User: The target is a tetratricopeptide repeat protein from Nitrospina.

Target sequence: MPLAWAGNSDAQYQLGVLYLNGQGVPVDTRKAAKWFLASALQGDVGAQYFLAELYRKGQGVDRDLEVAAAWYRKAAEQDYPDAQYRLGTWYADVTHDAADPVQAYVWLALAARNGIQPVGVDVLGLLFSLSDDDLLLAKQSVQDWVNRFESR

Starting binder: SRRERRRREIRRIMRIYKRKARAIFRGLLRGAGFSEETIEEALEKLDRLTEKDVEEALKDEEKPVEELIFELLELLVKHAKKIKRDLIKAR

A model of the two together, with the target as the first chain:
Amino acid sequence: MPLAWAGNSDAQYQLGVLYLNGQGVPVDTRKAAKWFLASALQGDVGAQYFLAELYRKGQGVDRDLEVAAAWYRKAAEQDYPDAQYRLGTWYADVTHDAADPVQAYVWLALAARNGIQPVGVDVLGLLFSLSDDDLLLAKQSVQDWVNRFESR
Amino acid sequence: SRRERRRREIRRIMRIYKRKARAIFRGLLRGAGFSEETIEEALEKLDRLTEKDVEEALKDEEKPVEELIFELLELLVKHAKKIKRDLIKAR
């Protein structure tokens, strides 16, 4: 408690989890969202992911898939596998303006590299929709990302 | 054995995806106006190329299964697209 009020990111993340799960307190997704936000703004990858999940589901906040995708991206860029999967799913969804099959491939391939099966995504449909040039670009983008991340 | 469980898992997952891929590819070839005889020959060719890739992939014991499956599906789709291009060229 005191560390969370003093701005400690990990303590803020843990408090968000307590309110999300009702551990020692009643479930309160509005409070969970507030503590996850405070932690996510400091770069805590778990908080970024869980905040994105709350926006995707409309739990404790108004449902907002664009805000969810933005937080998933911050976590995905930190190599967080579940966020990479969610971001890839977002880009694969042809029902909104943000659809981008090259980006979908990139994030889904990175998630798969990290051991995440793309259960809720039509991977074959995605792969059949990509041109040979776009697939080559997407594969190169994955390799470039891996090289940059591993050299950090 | 860990190796045998891994090989069975890859084959199981690929069997599911190959069934889906065959359905998609059949539809694409029908839409392009090819005869059922030509379509069946194309599907058999896709199966042979994919099985060759699966057998090669089974030699990799280190890569996550999920990554290996993703790569195999990419190759499968590449084969399907080349088969279709070759069929169109032969018209």

Model: All structures and binding effects discussed here are computed predictions, not laboratory measurements.

User: The first candidate puts asparagine in place of the binder's Ile24, which rests on target Phe128, and lysine in place of Phe70, which packs against target Tyr105, Leu108, Ala109, Ala112 and Val123. Is it better, worse or the same as the starting reference?

Model: Far worse, by prediction. Asn24 still meets Phe128, but Lys70 only grazes Tyr105, and binder Glu66 loses several contacts. A charged chain probably suits this hydrophobic patch poorly, though either swap could contribute.

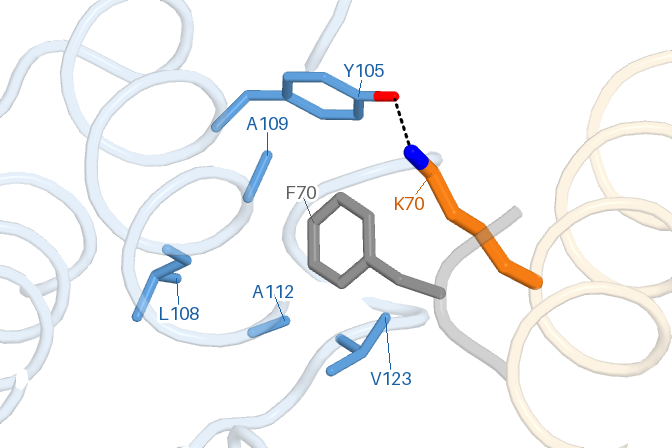
Lysine (orange) in place of binder Phe70 (gray), with target Tyr105, Leu108, Ala109, Ala112 and Val123 (blue). The close-ups each come from a single predicted structure, whose polar contacts are dashed; the text follows the consensus of the predictions, so the two can differ.

User: Binder Lys81, on helix 3, lies against target Phe128 and hydrogen-bonds to the backbone of Leu127 and Leu130. With glutamate in place of Lys81, does the binder become less sticky?

Model: Yes, it is predicted to be less sticky. Glu81 hardly reaches Phe128, and the hydrogen bonds disappear. Lysine can donate to backbone carbonyl oxygens while a carboxylate cannot, which likely explains the loss.

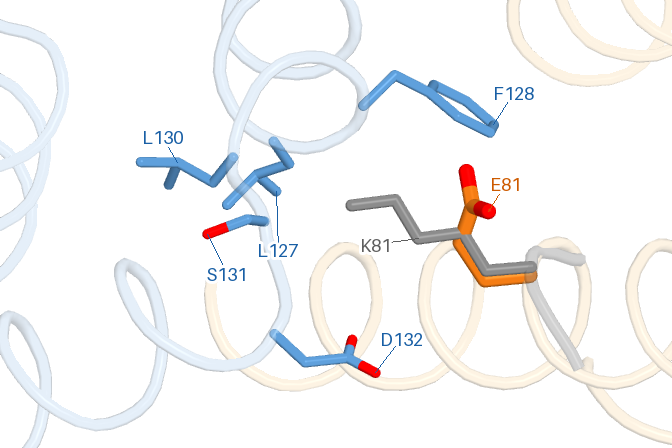
Glutamate in place of binder Lys81, near target Leu127, Phe128, Leu130 and Asp132.

User: Take tyrosine in place of binder Ile24 and valine in place of Lys81, both of which touch target Phe128. Does affinity improve?

Model: No, predicted affinity falls. Tyr24 keeps the Phe128 contact, but Val81 makes no lasting contact with the target. Losing lysine's reach and hydrogen bonds is a plausible cause, although the tyrosine's effect is not separated.

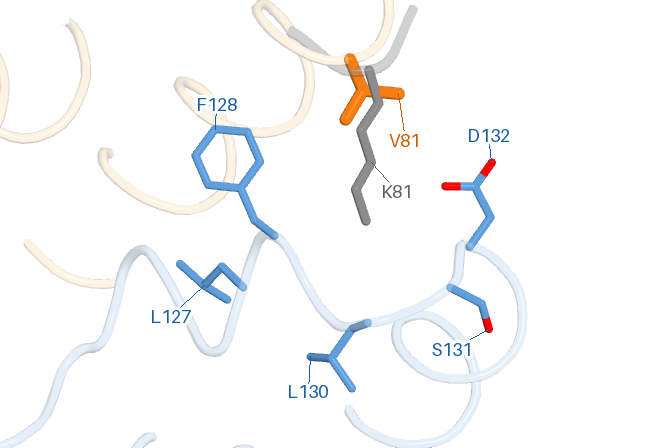
Valine in place of binder Lys81, near target Leu127, Phe128 and Leu130.

User: Binder Val77 sits against target Leu127 and Phe128. Should I expect a boost from tryptophan in place of Val77, together with leucine in place of its helix neighbor Lys81?

Model: No, expect a large decline. The prediction cannot place this binder reliably, so its new contacts are unknown. Tryptophan may be too bulky here, and leucine cannot make lysine's hydrogen bonds.

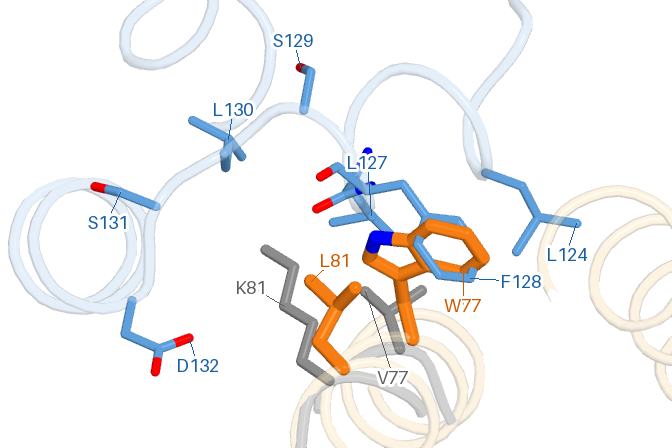
Tryptophan and leucine in place of binder Val77 and Lys81, laid onto the earlier pose near target Leu124, Leu127, Phe128 and Leu130.

User: Binder Tyr17, on helix 1, touches target Leu124, while Leu73, on helix 3, touches Val123 and Leu124. How does methionine in place of Tyr17, with asparagine in place of Leu73, compare with the reference?

Model: About the same in the prediction. Both new residues meet Leu124, though Asn73 loses Val123. These positions seem tolerant, and the original reference stays.

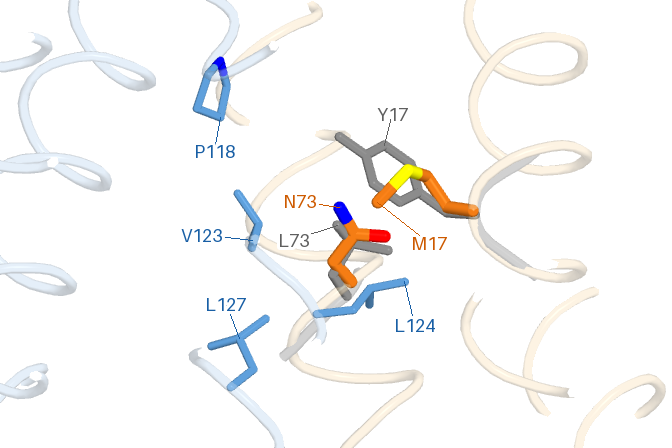
Methionine and asparagine in place of binder Tyr17 and Leu73, near target Val123 and Leu124.

User: Binder Glu67 packs and forms a salt bridge with target Arg113, and its backbone hydrogen-bonds to that of Ala112. Does methionine in place of Glu67 make the binder less sticky?

Model: No, it is modelled as about equally sticky. Met67 lies against Arg113 without either polar interaction, and binder Ile24 picks up target Leu124. The salt bridge may add little, or packing may compensate.

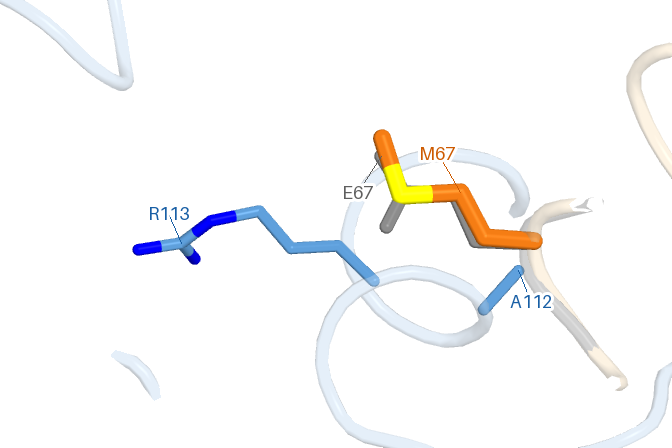
Methionine in place of binder Glu67, near target Ala112 and Arg113.

User: Binder Glu66, on helix 3, presses against target Ala112 and the loop of Gly115, Ile116 and Gln117. Is alanine in place of Glu66 a gain-of-affinity swap?

Model: Yes, predicted affinity improves, and this candidate becomes the reference. Ala66 touches the same residues, so the contacts alone do not explain it. Alanine may avoid the cost of burying an unpaired charge, and it also favors helices.

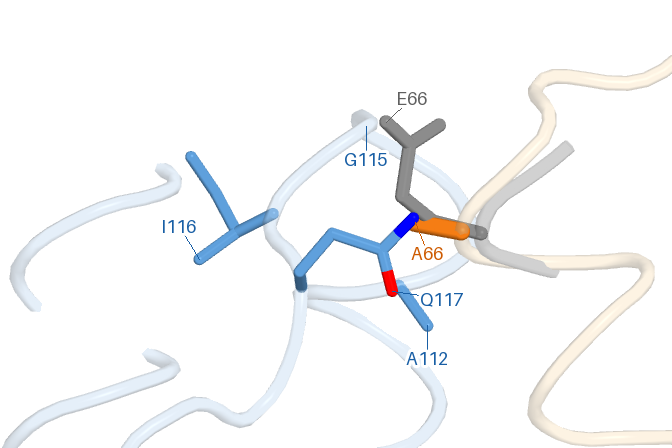
Alanine in place of binder Glu66, near target Ala112, Gly115, Ile116 and Gln117.

User: Should I expect a boost from glutamine in place of binder Leu73, which rests on target Val123 and Leu124?

Model: No, expect little change. Gln73 keeps both contacts, and binder Arg85 pairs with target Asp132, as it does in the starting design. As with asparagine, a neutral polar residue seems acceptable here.

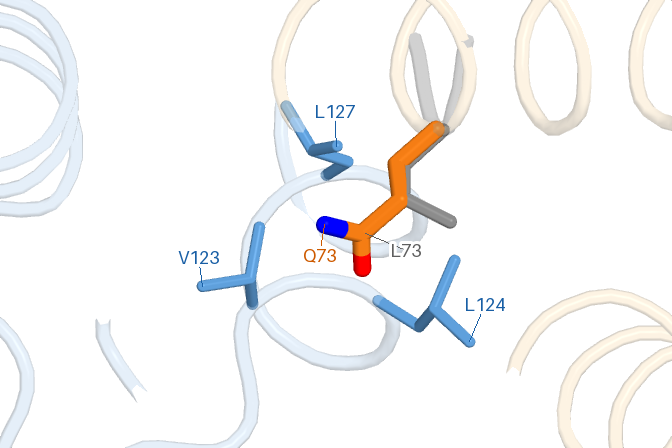
Glutamine in place of binder Leu73, near target Val123, Leu124 and Leu127.

User: Binder Ile69 just brushes target Gln117. In the current reference, Lys81 touches target Phe128 and bonds to the Leu130 backbone. Is glutamine in place of Ile69, plus tyrosine in place of Lys81, better, worse or the same?

Model: Worse, as computed. Gln69 skims Gln117 and Pro118. Tyr81 packs against Phe128 and hydrogen-bonds to its backbone, but loses Leu130. This fits a preference for lysine's long, charged chain, though Gln69 may also matter.

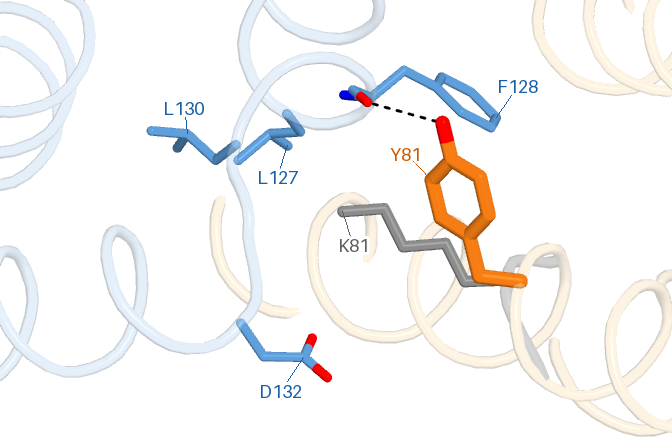
Tyrosine in place of binder Lys81, near target Leu127, Phe128 and Leu130.

User: With arginine in place of binder Tyr17, which leans on target Leu124, does the binder become less sticky?

Model: No, predicted stickiness is about equal. Arg17 only skims target Gln117, Pro118, Val119 and Leu124. Binder Lys20 gains Leu124 and a salt bridge with target Asp122, Arg85 pairs with target Asp132, and Leu73 loses Val123. These shifts may cancel out.

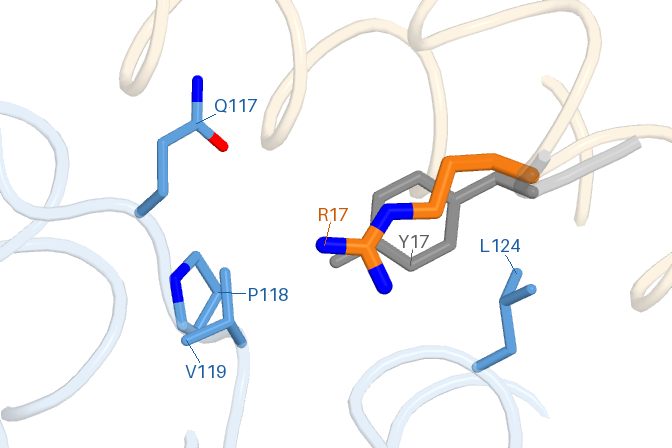
Arginine in place of binder Tyr17, near target Gln117, Pro118, Val119 and Leu124.

User: Binder Ile13, on helix 1, makes only glancing contact with target Gln117. Does threonine in place of Ile13 raise affinity?

Model: No, computed affinity is essentially unchanged. Thr13 touches Gln117 just as lightly, so this position is probably too peripheral to matter much.

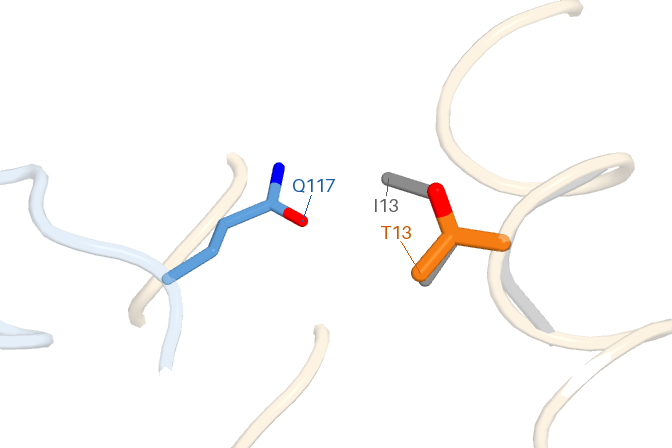
Threonine in place of binder Ile13, near target Gln117.

User: Binder Glu67 meets target Arg113 and the Ala112 backbone, while Ile69 brushes Gln117. Should I expect a boost from arginine in place of Glu67 and tyrosine in place of Ile69?

Model: No, expect a decline. Tyr69 settles against target Pro118, but Arg67 loses the backbone bond and brings its positive charge close to Arg113. Repulsion is a likely cause, given that neutral methionine is tolerated, though the tyrosine could share responsibility.

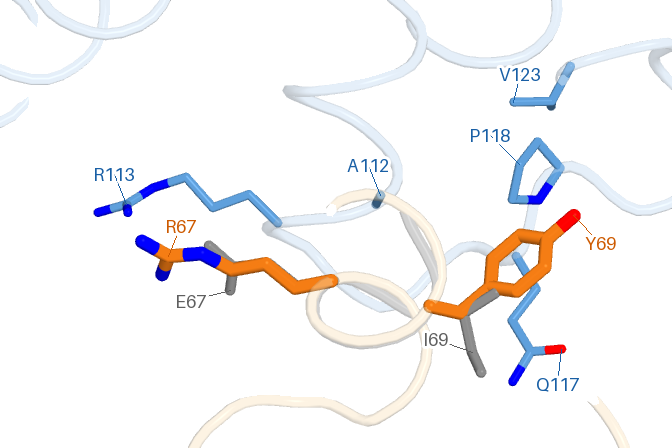
Arginine and tyrosine in place of binder Glu67 and Ile69, near target Ala112, Arg113, Gln117 and Pro118.

User: Binder Glu74, on helix 3, hydrogen-bonds to target Tyr105, touches Leu135 and forms a salt bridge with Lys139. Binder Lys82 has no stable target contact. How does valine in place of Glu74, with glutamine in place of Lys82, compare?

Model: Better, by prediction, and both swaps enter the reference. Val74 gives up the polar interactions and nestles against Tyr105, Leu127 and Leu135, while Gln82 stays clear of the target. Elsewhere, target Val123 trades binder Leu73 for Tyr17, Lys81 adds a bond to the Phe128 backbone, and Arg85 pairs with Asp132. Valine probably suits these largely nonpolar surroundings, but neither swap appears alone.

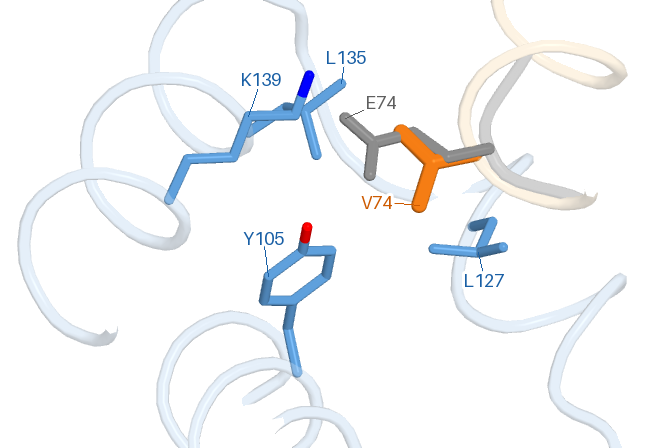
Valine in place of binder Glu74, near target Tyr105, Leu127, Leu135 and Lys139.

User: Binder Pro64, in a loop, lightly touches target Ala112, Arg113 and Gly115, and Ile69 brushes Gln117. Is the binder less sticky with asparagine in place of Pro64 and valine in place of Ile69?

Model: No, it is predicted to be about as sticky, so the reference stands. Asn64 hydrogen-bonds to the backbone of Ala112 and Arg113, and Val69 still grazes Gln117. The new bonds may merely replace bonds to water.

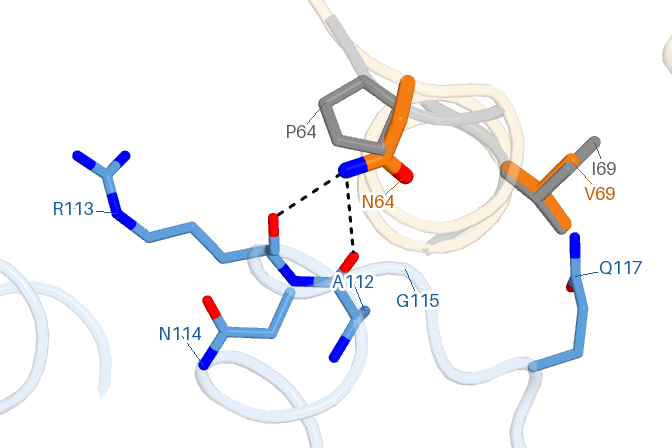
Asparagine and valine in place of binder Pro64 and Ile69, near target Ala112, Arg113, Gly115 and Gln117.

User: Binder Glu67 meets target Ala112 and Arg113, and Val74 meets Tyr105, Leu127 and Leu135. Does methionine in place of Glu67, with isoleucine in place of Val74, improve affinity?

Model: No, it reduces predicted affinity. Met67 keeps only Arg113, Ile74 loses Leu135, and binder Tyr17 loses Val123. Methionine alone makes little difference in the starting design, so the larger isoleucine may fit poorly, though that comparison involves a different reference.

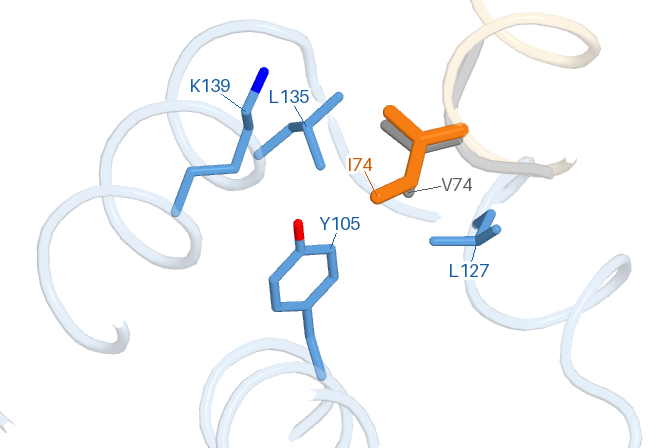
Isoleucine in place of binder Val74, near target Tyr105, Leu127, Leu135 and Lys139.

User: Which design is best overall, and what does this target want?

Model: The best carries alanine in place of Glu66, valine in place of Glu74 and glutamine in place of Lys82. It is predicted to bind far better than the start, with a confidently modelled interface.

Final binder: SRRERRRREIRRIMRIYKRKARAIFRGLLRGAGFSEETIEEALEKLDRLTEKDVEEALKDEEKPVAELIFELLVLLVKHAKQIKRDLIKAR

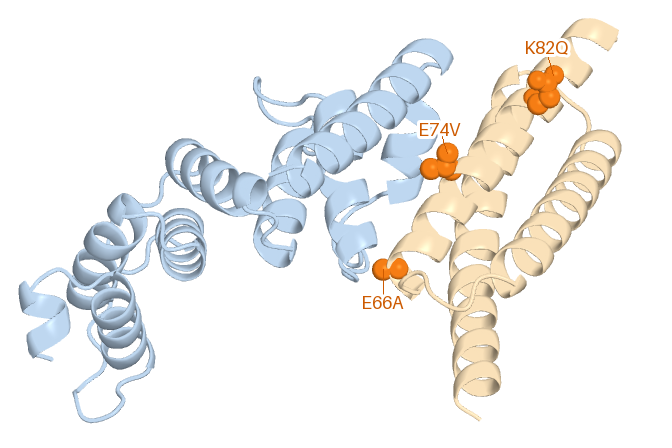
The final complex, with the target pale blue, the binder pale orange and the changed side chains as orange spheres.

The predictions favor a mostly nonpolar face on binder helix 3: small Ala66 against the target's Gly115 loop, aromatic Phe70 on the patch around Tyr105 and Ala112, compact Val74 beside Leu127 and Leu135, and Val77 against Leu127 and Phe128. From helix 1, Tyr17, Ala21, Ile24 and Leu28 cover target Leu124 and Phe128. Binder Lys81 bonds to the target backbone around Leu130, and Arg85 pairs with target Asp132. Binder positions 13, 17 and 73 tolerate the alternatives tried.

The predictions argue against glutamate at binder position 66 and against replacing Lys81. With less certainty, because those swaps come in pairs, they also disfavor charge at 70, positive charge at 67 facing target Arg113, and extra bulk at 74 or 77.